Engineer: A binder has to coax water off a protein surface, covering its oily side chains while giving any buried charge a partner. Our target is a cytosolic protein from Klebsiella, or possibly one domain of it.

The target sequence is: MGPVGITRKWDSFRLSDGRKNIVKIEFNDQGSVSVITVTSTVFEFRRHNRAIDVALFLTPEITSQSSGFFIMKTILSGKTHHALRAYKHLIREAKQ

The starting design, an 84-residue minibinder, is: NLEYYIYRYYYNRLELLIERYIEALEEELEEADEEEAAEALSVPSLTTEVFKRLEKYVKATGEEKFYPFSAADIAKIIKEILAQ

Here is the predicted structure of the unmutated complex.
């Protein structure tokens, strides 16, 4: 992929129902550290909170910060290797 | 009966987290594949044991309070149980 290794700058996953996005999960690779942003409406608070809860449980090296009321946003960050694992868990949980 | 709903909330959350932990552990064991000592962990048994330890902690520090335990706290208890 790249000369030293491929680093995807950005990736995203969207869970949709018809034309409506239920949850959006964005991965931003910043090098040694990466940031994940999980966005949903308040109507998806159970799915949103479950996904975050499981991801933090399975990747305890990652930290998170949540904000918003009608639009819920949770930002997870940590070393890129751990963030990649968390991203996988988030996508898997969001699909449940 | 608020007390009952609080119990159900935390028990269901704990059960979910333990189920996901077992799934992740099973995936790791499958990748190692030739382990002789692979013993299936019981989700109900581990859930019950973790819940009992959380109950003891709540009772020792403040009865009738079920503060949400963090995922890190639960992971710590699971590691202690498995290290026995």
């Amino acid at each position: 992929m790249g000369p030293v290794g491929i680093t995807r700058k950005w990736d995203s996953f969207r869970l949709s129902d018809g034309r409506k996005n239920i949850v959006k999960i964005e991965f931003n690779d910043q090098g040694s550290v990466s940031v994940i942003t999980v966005t949903s409406t308040v109507f998806e608070f159970r799915r949103h909170n479950r996904a975050i809860d499981v991801a933090l449980f399975l990747t305890p090296e990652i930290t998170s910060q949540s904000s918003g009321f009608f639009i819920m946003k949770t930002i997870l960050s940590g070393k890129t290797h751990h963030a990649l694992r968390a991203y996988k868990h988030l996508i898997r949980e969001a699909k449940q | 009966n608020l007390e009952y709903y609080i119990y159900r909330y935390y028990y269901n959350r704990l059960e979910l987290l333990i189920e996901r932990y077992i799934e992740a552990l099973e995936e790791e064991l499958e990748e190692a594949d030739e382990e002789e000592a692979a013993e299936a962990l019981s989700v109900p048994s581990l859930t019950t044991e973790v819940f009992k330890r959380l109950e003891k902690y709540v009772k020792a520090t403040g009865e009738e309070k079920f503060y949400p335990f963090s995922a890190a706290d639960i992971a710590k208890i699971i590691k202690e149980i498995l290290a026995q």

Analyst: All structures and binding effects here are computed, not measured. Each candidate is compared with the parent, the best design so far. The starting design has no dependable modelled position on the target.

Engineer: Do Arg20Met and Glu27Asp together compromise recognition of the target?

Analyst: Yes, predicted recognition suffers. Both sit in the binder's first helix, which loses a positive charge and has an acidic side chain shortened. Neither design docks convincingly, so no contact explains the decline.

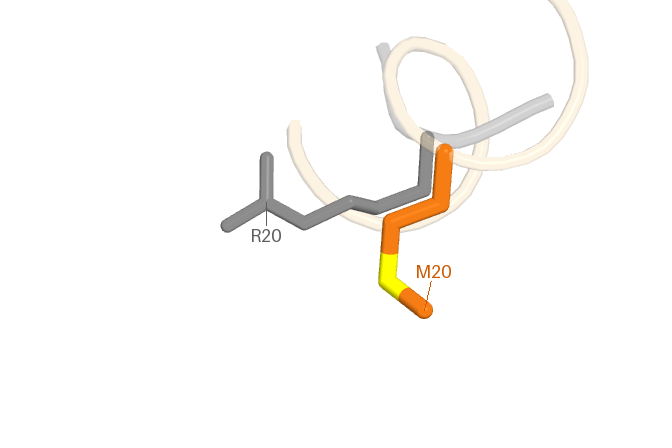
Arg20Met, with the old binder laid onto the new pose and no target residue near enough to draw; close-ups show old side chains in gray, new ones in orange and target residues in blue. Only one of the repeated predictions is pictured each time, with dashes for its possible hydrogen bonds; the discussion ignores those that don't recur across predictions.

Engineer: How does the Ala24Ile candidate compare with the parent in affinity?

Analyst: It falls short in the prediction. This first-helix edit swaps a small, helix-friendly residue for a bulkier, branched one. That could strain the helix or crowd a neighbor, but the placement is too uncertain to tell.

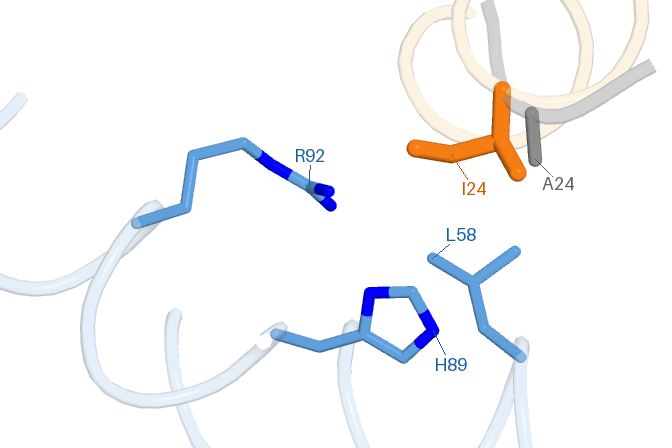
Ala24Ile, shown with target Leu58, His89 and Arg92.

Engineer: Could Leu17Arg cost the binder some of its grip?

Analyst: Yes, the modelled grip loosens. An oily side chain on the first helix becomes a charged one that is costly to bury. Position 17 may prefer nonpolar character, though neither design offers reliable contacts to confirm it.

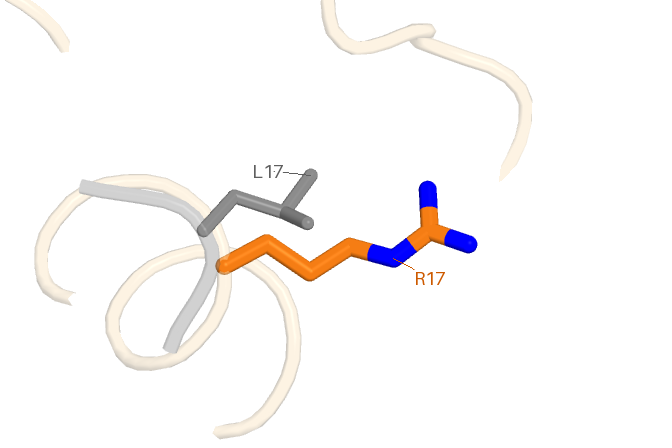
Leu17Arg, with the old binder overlaid on the new pose and no target residue in range.

Engineer: Does the candidate with Arg20Ser and Ala71Val retain less affinity than the parent?

Analyst: Yes, it is predicted to retain less. Serine gives up arginine's reach and charge in the first helix, while valine adds bulk in the fourth. The binding mode stays unresolved, and either edit could be responsible.

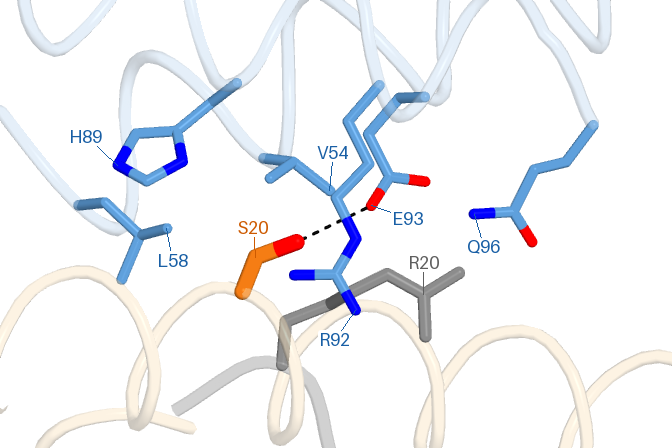
Arg20Ser, with target residues including Val54, Arg92 and Glu93.

Engineer: Is recognition compromised by Arg13Glu with Tyr21Leu?

Analyst: Yes, in the model it is. The first helix has one charge reversed and loses an aromatic ring. With no trustworthy complex before or after, I cannot separate the electrostatic effect from the change in shape.

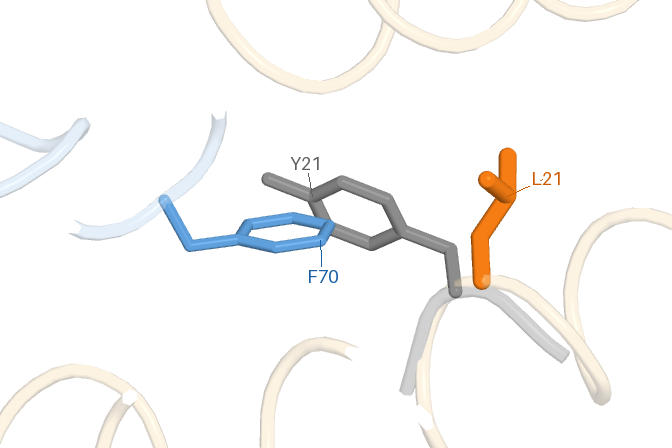
Tyr21Leu beside target Phe70, with the old binder superimposed on the new pose.

Engineer: Where does the affinity of the Leu16Arg and Arg20Glu candidate stand against the parent's?

Analyst: Its computed affinity is lower. These positions lie one turn apart on the first helix, so the new charges could pair with each other. Whatever they do, the binder still finds no clear seat on the target.

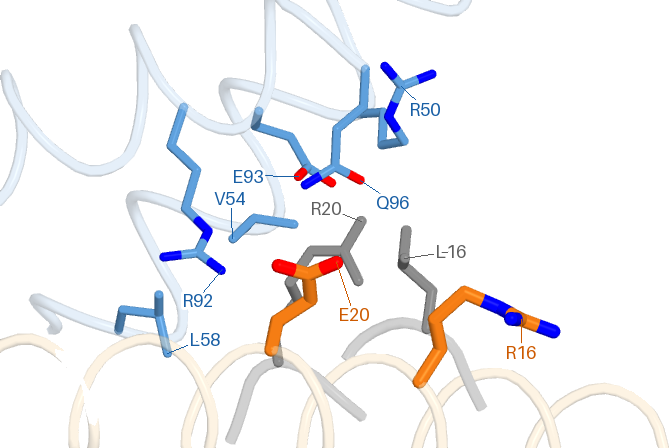
Arg20Glu and Leu16Arg, with target residues including Arg50, Val54 and Glu93.

Engineer: Might Arg13Asp and Leu16His loosen the binder's hold?

Analyst: Yes, the hold is expected to weaken. The first helix receives a short acid and a polar ring. Both candidates with an acid at 13 lose ground, which may reflect a preference for arginine, but each has a second edit and an uncertain placement.

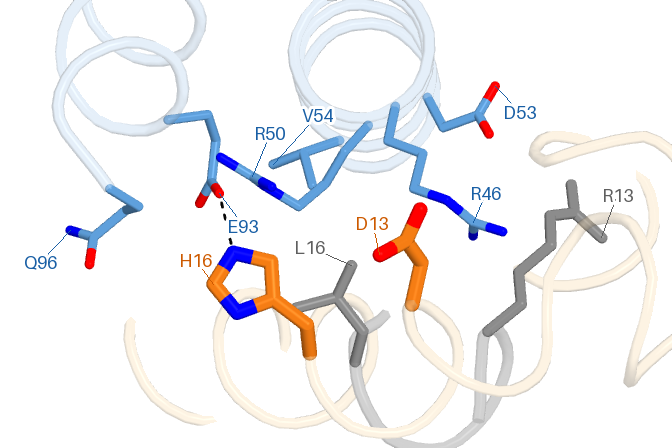
Leu16His and Arg13Asp, with target residues including Arg46, Arg50 and Asp53.

Engineer: With Arg20Pro and Glu27His, does the binder keep less affinity than the parent?

Analyst: Yes, less is predicted. Proline lacks the backbone hydrogen that helps hold a helix together, and histidine removes a negative charge further along the same first helix. Distortion is plausible, though every replacement of Arg20 so far accompanies a decline, and no dependable contacts distinguish the causes.

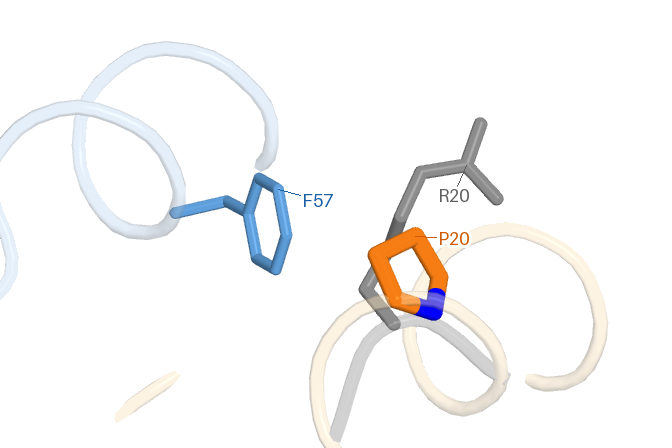
Arg20Pro near target Phe57, with the old binder laid onto the new pose.

Engineer: Does combining Leu17Gln with Ala71Ser impair recognition?

Analyst: Yes, modelled recognition is poorer. The first and fourth helices each trade a nonpolar side chain for a polar one. That fits the idea that position 17 prefers hydrocarbon, but serine may contribute, and docking remains ambiguous.

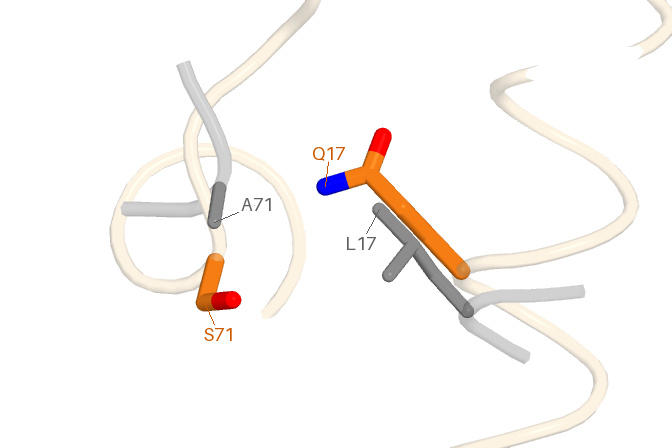
Leu17Gln and Ala71Ser, with the old binder overlaid on the new pose and no target residue close enough to show.

Engineer: How does Ala60Val measure up to the parent in affinity?

Analyst: The two match closely in the prediction. The third helix appears to tolerate a somewhat larger nonpolar residue here, but the binder's position on the target is still unsettled. The edit is not carried forward.

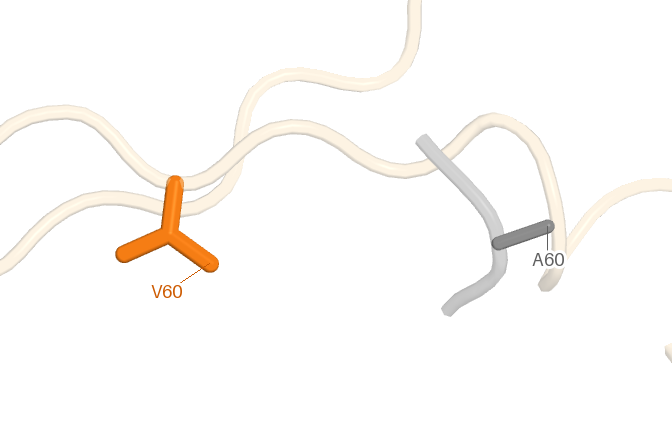
Ala60Val, with the old binder superimposed on the new pose and no target residue nearby.

Engineer: Could Leu17Pro and Ile78Tyr cost some grip?

Analyst: Yes, the computed grip slackens. Proline replaces leucine in the middle of the first helix, while the fourth gains a hydroxyl-bearing ring. Losing Leu17 is unfavorable even in the single-edit candidate, so this pair, with no credible bound arrangement, says little about tyrosine.

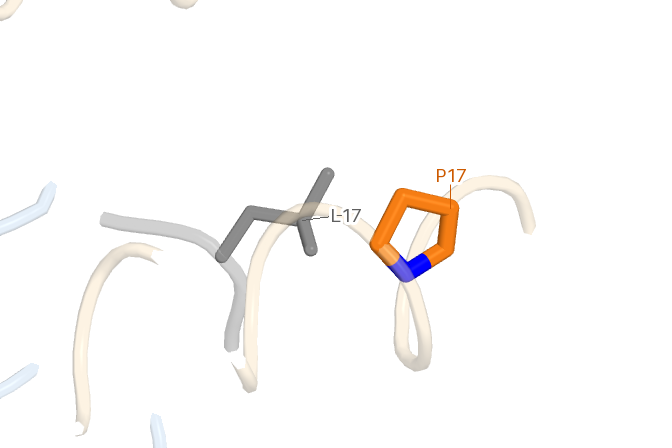
Leu17Pro, with the old binder laid onto the new pose and no target residue within drawing range.

Engineer: Does the Tyr21Phe and Glu64Lys candidate retain less affinity?

Analyst: Yes, it is expected to retain less. The first-helix ring loses its hydroxyl, and a loop charge flips to positive. No reliable contacts show which matters, and the starting design remains the parent.

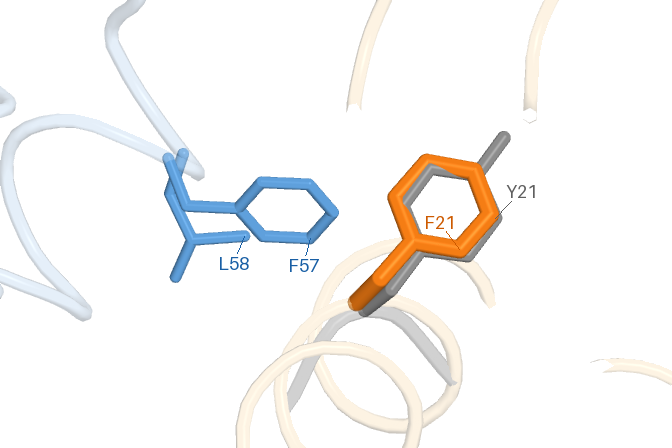
Tyr21Phe, shown with target Phe57 and Leu58.

Engineer: Do Tyr11Arg and Ile78Phe compromise recognition?

Analyst: No, predicted recognition improves greatly, and this candidate becomes the parent. The binder now has a defined place on the target, yet neither Arg11 in the first helix nor Phe78 in the fourth touches it consistently. Contacts therefore leave the gain unexplained. Swapping a ring for a charge at one position and adding a ring at the other might alter how the binder's helices settle, but neither edit can take the credit alone.

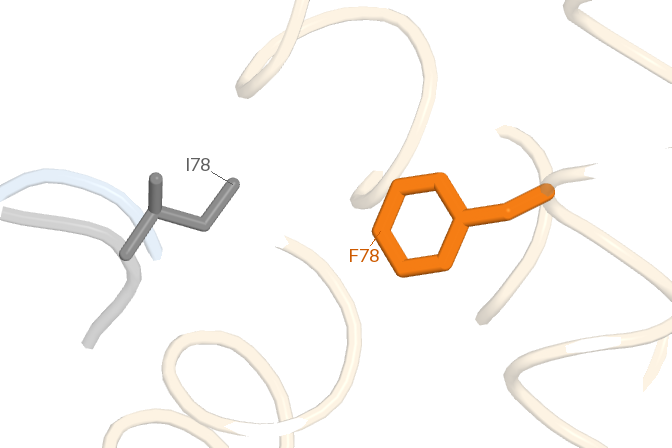
Ile78Phe, with the old binder overlaid on the new pose and no target residue close enough to draw.

Engineer: How does a candidate adding Tyr21Trp and Arg53Met compare with this parent in affinity?

Analyst: It falls far short in the model, and both edits are dropped. In the first helix, tryptophan rests against target Leu58 just as tyrosine does. In the third, the parent's Arg53 lies against target Phe57 and hydrogen-bonds to the backbone of Phe57 and Leu58. Methionine keeps the packing but cannot donate those bonds. Their loss is a plausible cause, although the larger ring at 21 may also fit poorly.

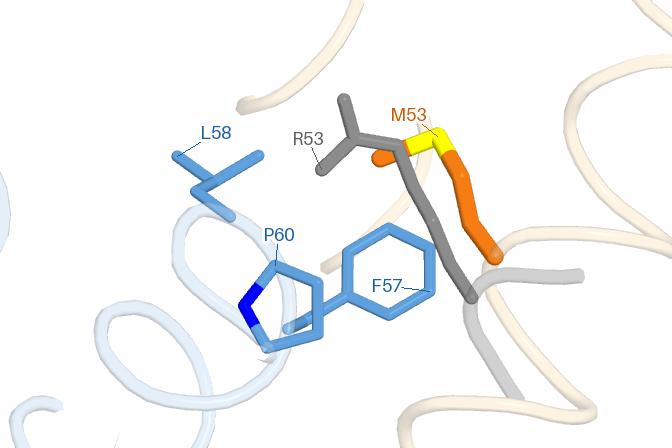
Arg53Met, shown with target Phe57, Leu58 and Pro60.

Engineer: Could Ala71Gly cost the binder some of its grip?

Analyst: No, the predicted grip tightens, and the edit joins Arg11 and Phe78 in the parent. Ala71, in the fourth helix, has no steady contact with the target, whereas Gly71 makes a backbone hydrogen bond to target Asp53. The binder also shifts, bringing its Ala72 against target Pro60. Removing the methyl group probably lets the backbone approach more closely. The earlier valine and serine candidates are consistent with a need for space here, although both carry other edits.

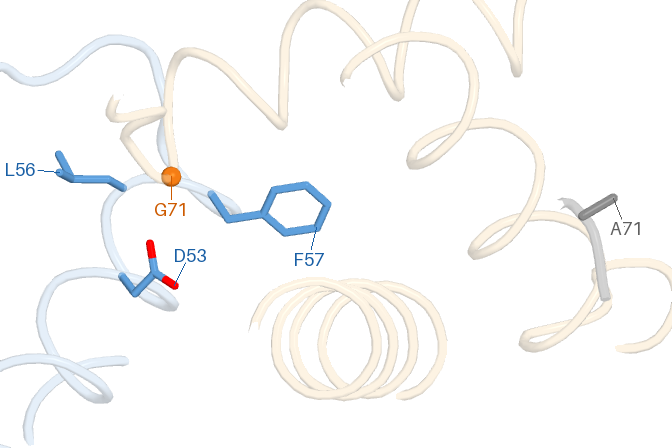
Ala71Gly with target Asp53, Leu56 and Phe57, the old binder superimposed on the new pose.

Engineer: Does the Leu16Trp and Tyr21Arg candidate retain less affinity than the parent?

Analyst: Yes, far less by prediction. In the parent's first helix, Leu16 leans on target Arg50 and Tyr21 on target Leu58. After the edits, the binder no longer has a dependable placement. Tryptophan may be too bulky at 16, and arginine may suit an oily neighbor poorly at 21, but the two effects cannot be separated.

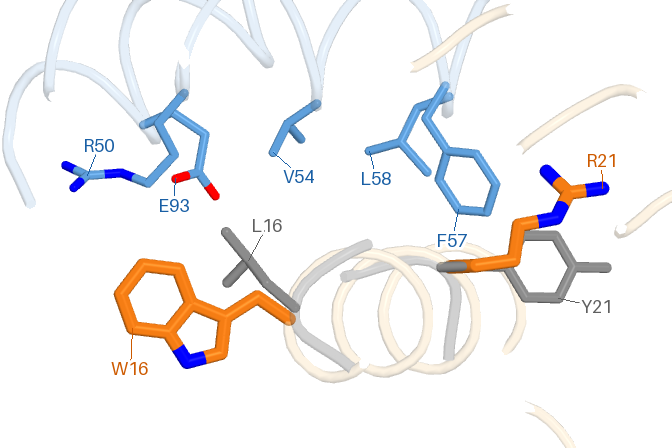
Leu16Trp and Tyr21Arg, with target residues including Arg50, Phe57 and Leu58.

Engineer: Which design comes out best overall?

Analyst: The one carrying Tyr11Arg, Ala71Gly and Ile78Phe. It is predicted to bind far better than the starting design, with a confidently modelled interface.

Its sequence is: NLEYYIYRYYRNRLELLIERYIEALEEELEEADEEEAAEALSVPSLTTEVFKRLEKYVKATGEEKFYPFSGADIAKIFKEILAQ

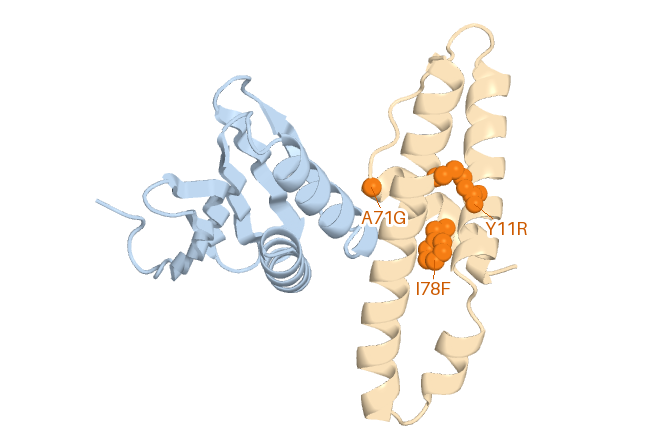
The whole final complex, with the target in pale blue, the binder in pale orange and side chains that differ from the start as orange spheres.

Engineer: What does this target want from a binder?

Analyst: The predictions favor nonpolar cover for its largely helical site, with matched charges around it. Target Phe57 is the hub, met by the binder's Leu17, Ile74, Ala75 and, in this design, Phe78. Leu17 also covers target Asp53 and Val54. The binder's Tyr21 meets target Leu58, its Leu16 lies along target Arg50, and its small Ala72 and Ala75 fit against Pro60 in a target loop.

Among the charges, binder Arg13 pairs with target Asp53, and binder Glu27 with target Arg92. Binder Arg20 forms a salt bridge with target Glu93 while resting on Val54. Glycine is favored at binder position 71, where the backbone bonds to target Asp53. Binder Arg53 also looks worth keeping, though its backbone hydrogen bonds come from an earlier parent and are not established in this design.

The predictions argue against arginine at binder position 17 and isoleucine at 24. More tentatively, because the evidence comes from paired edits, they discourage acids at 13 or 20, proline in the first helix, replacing Leu16 or Tyr21, and added bulk at 71.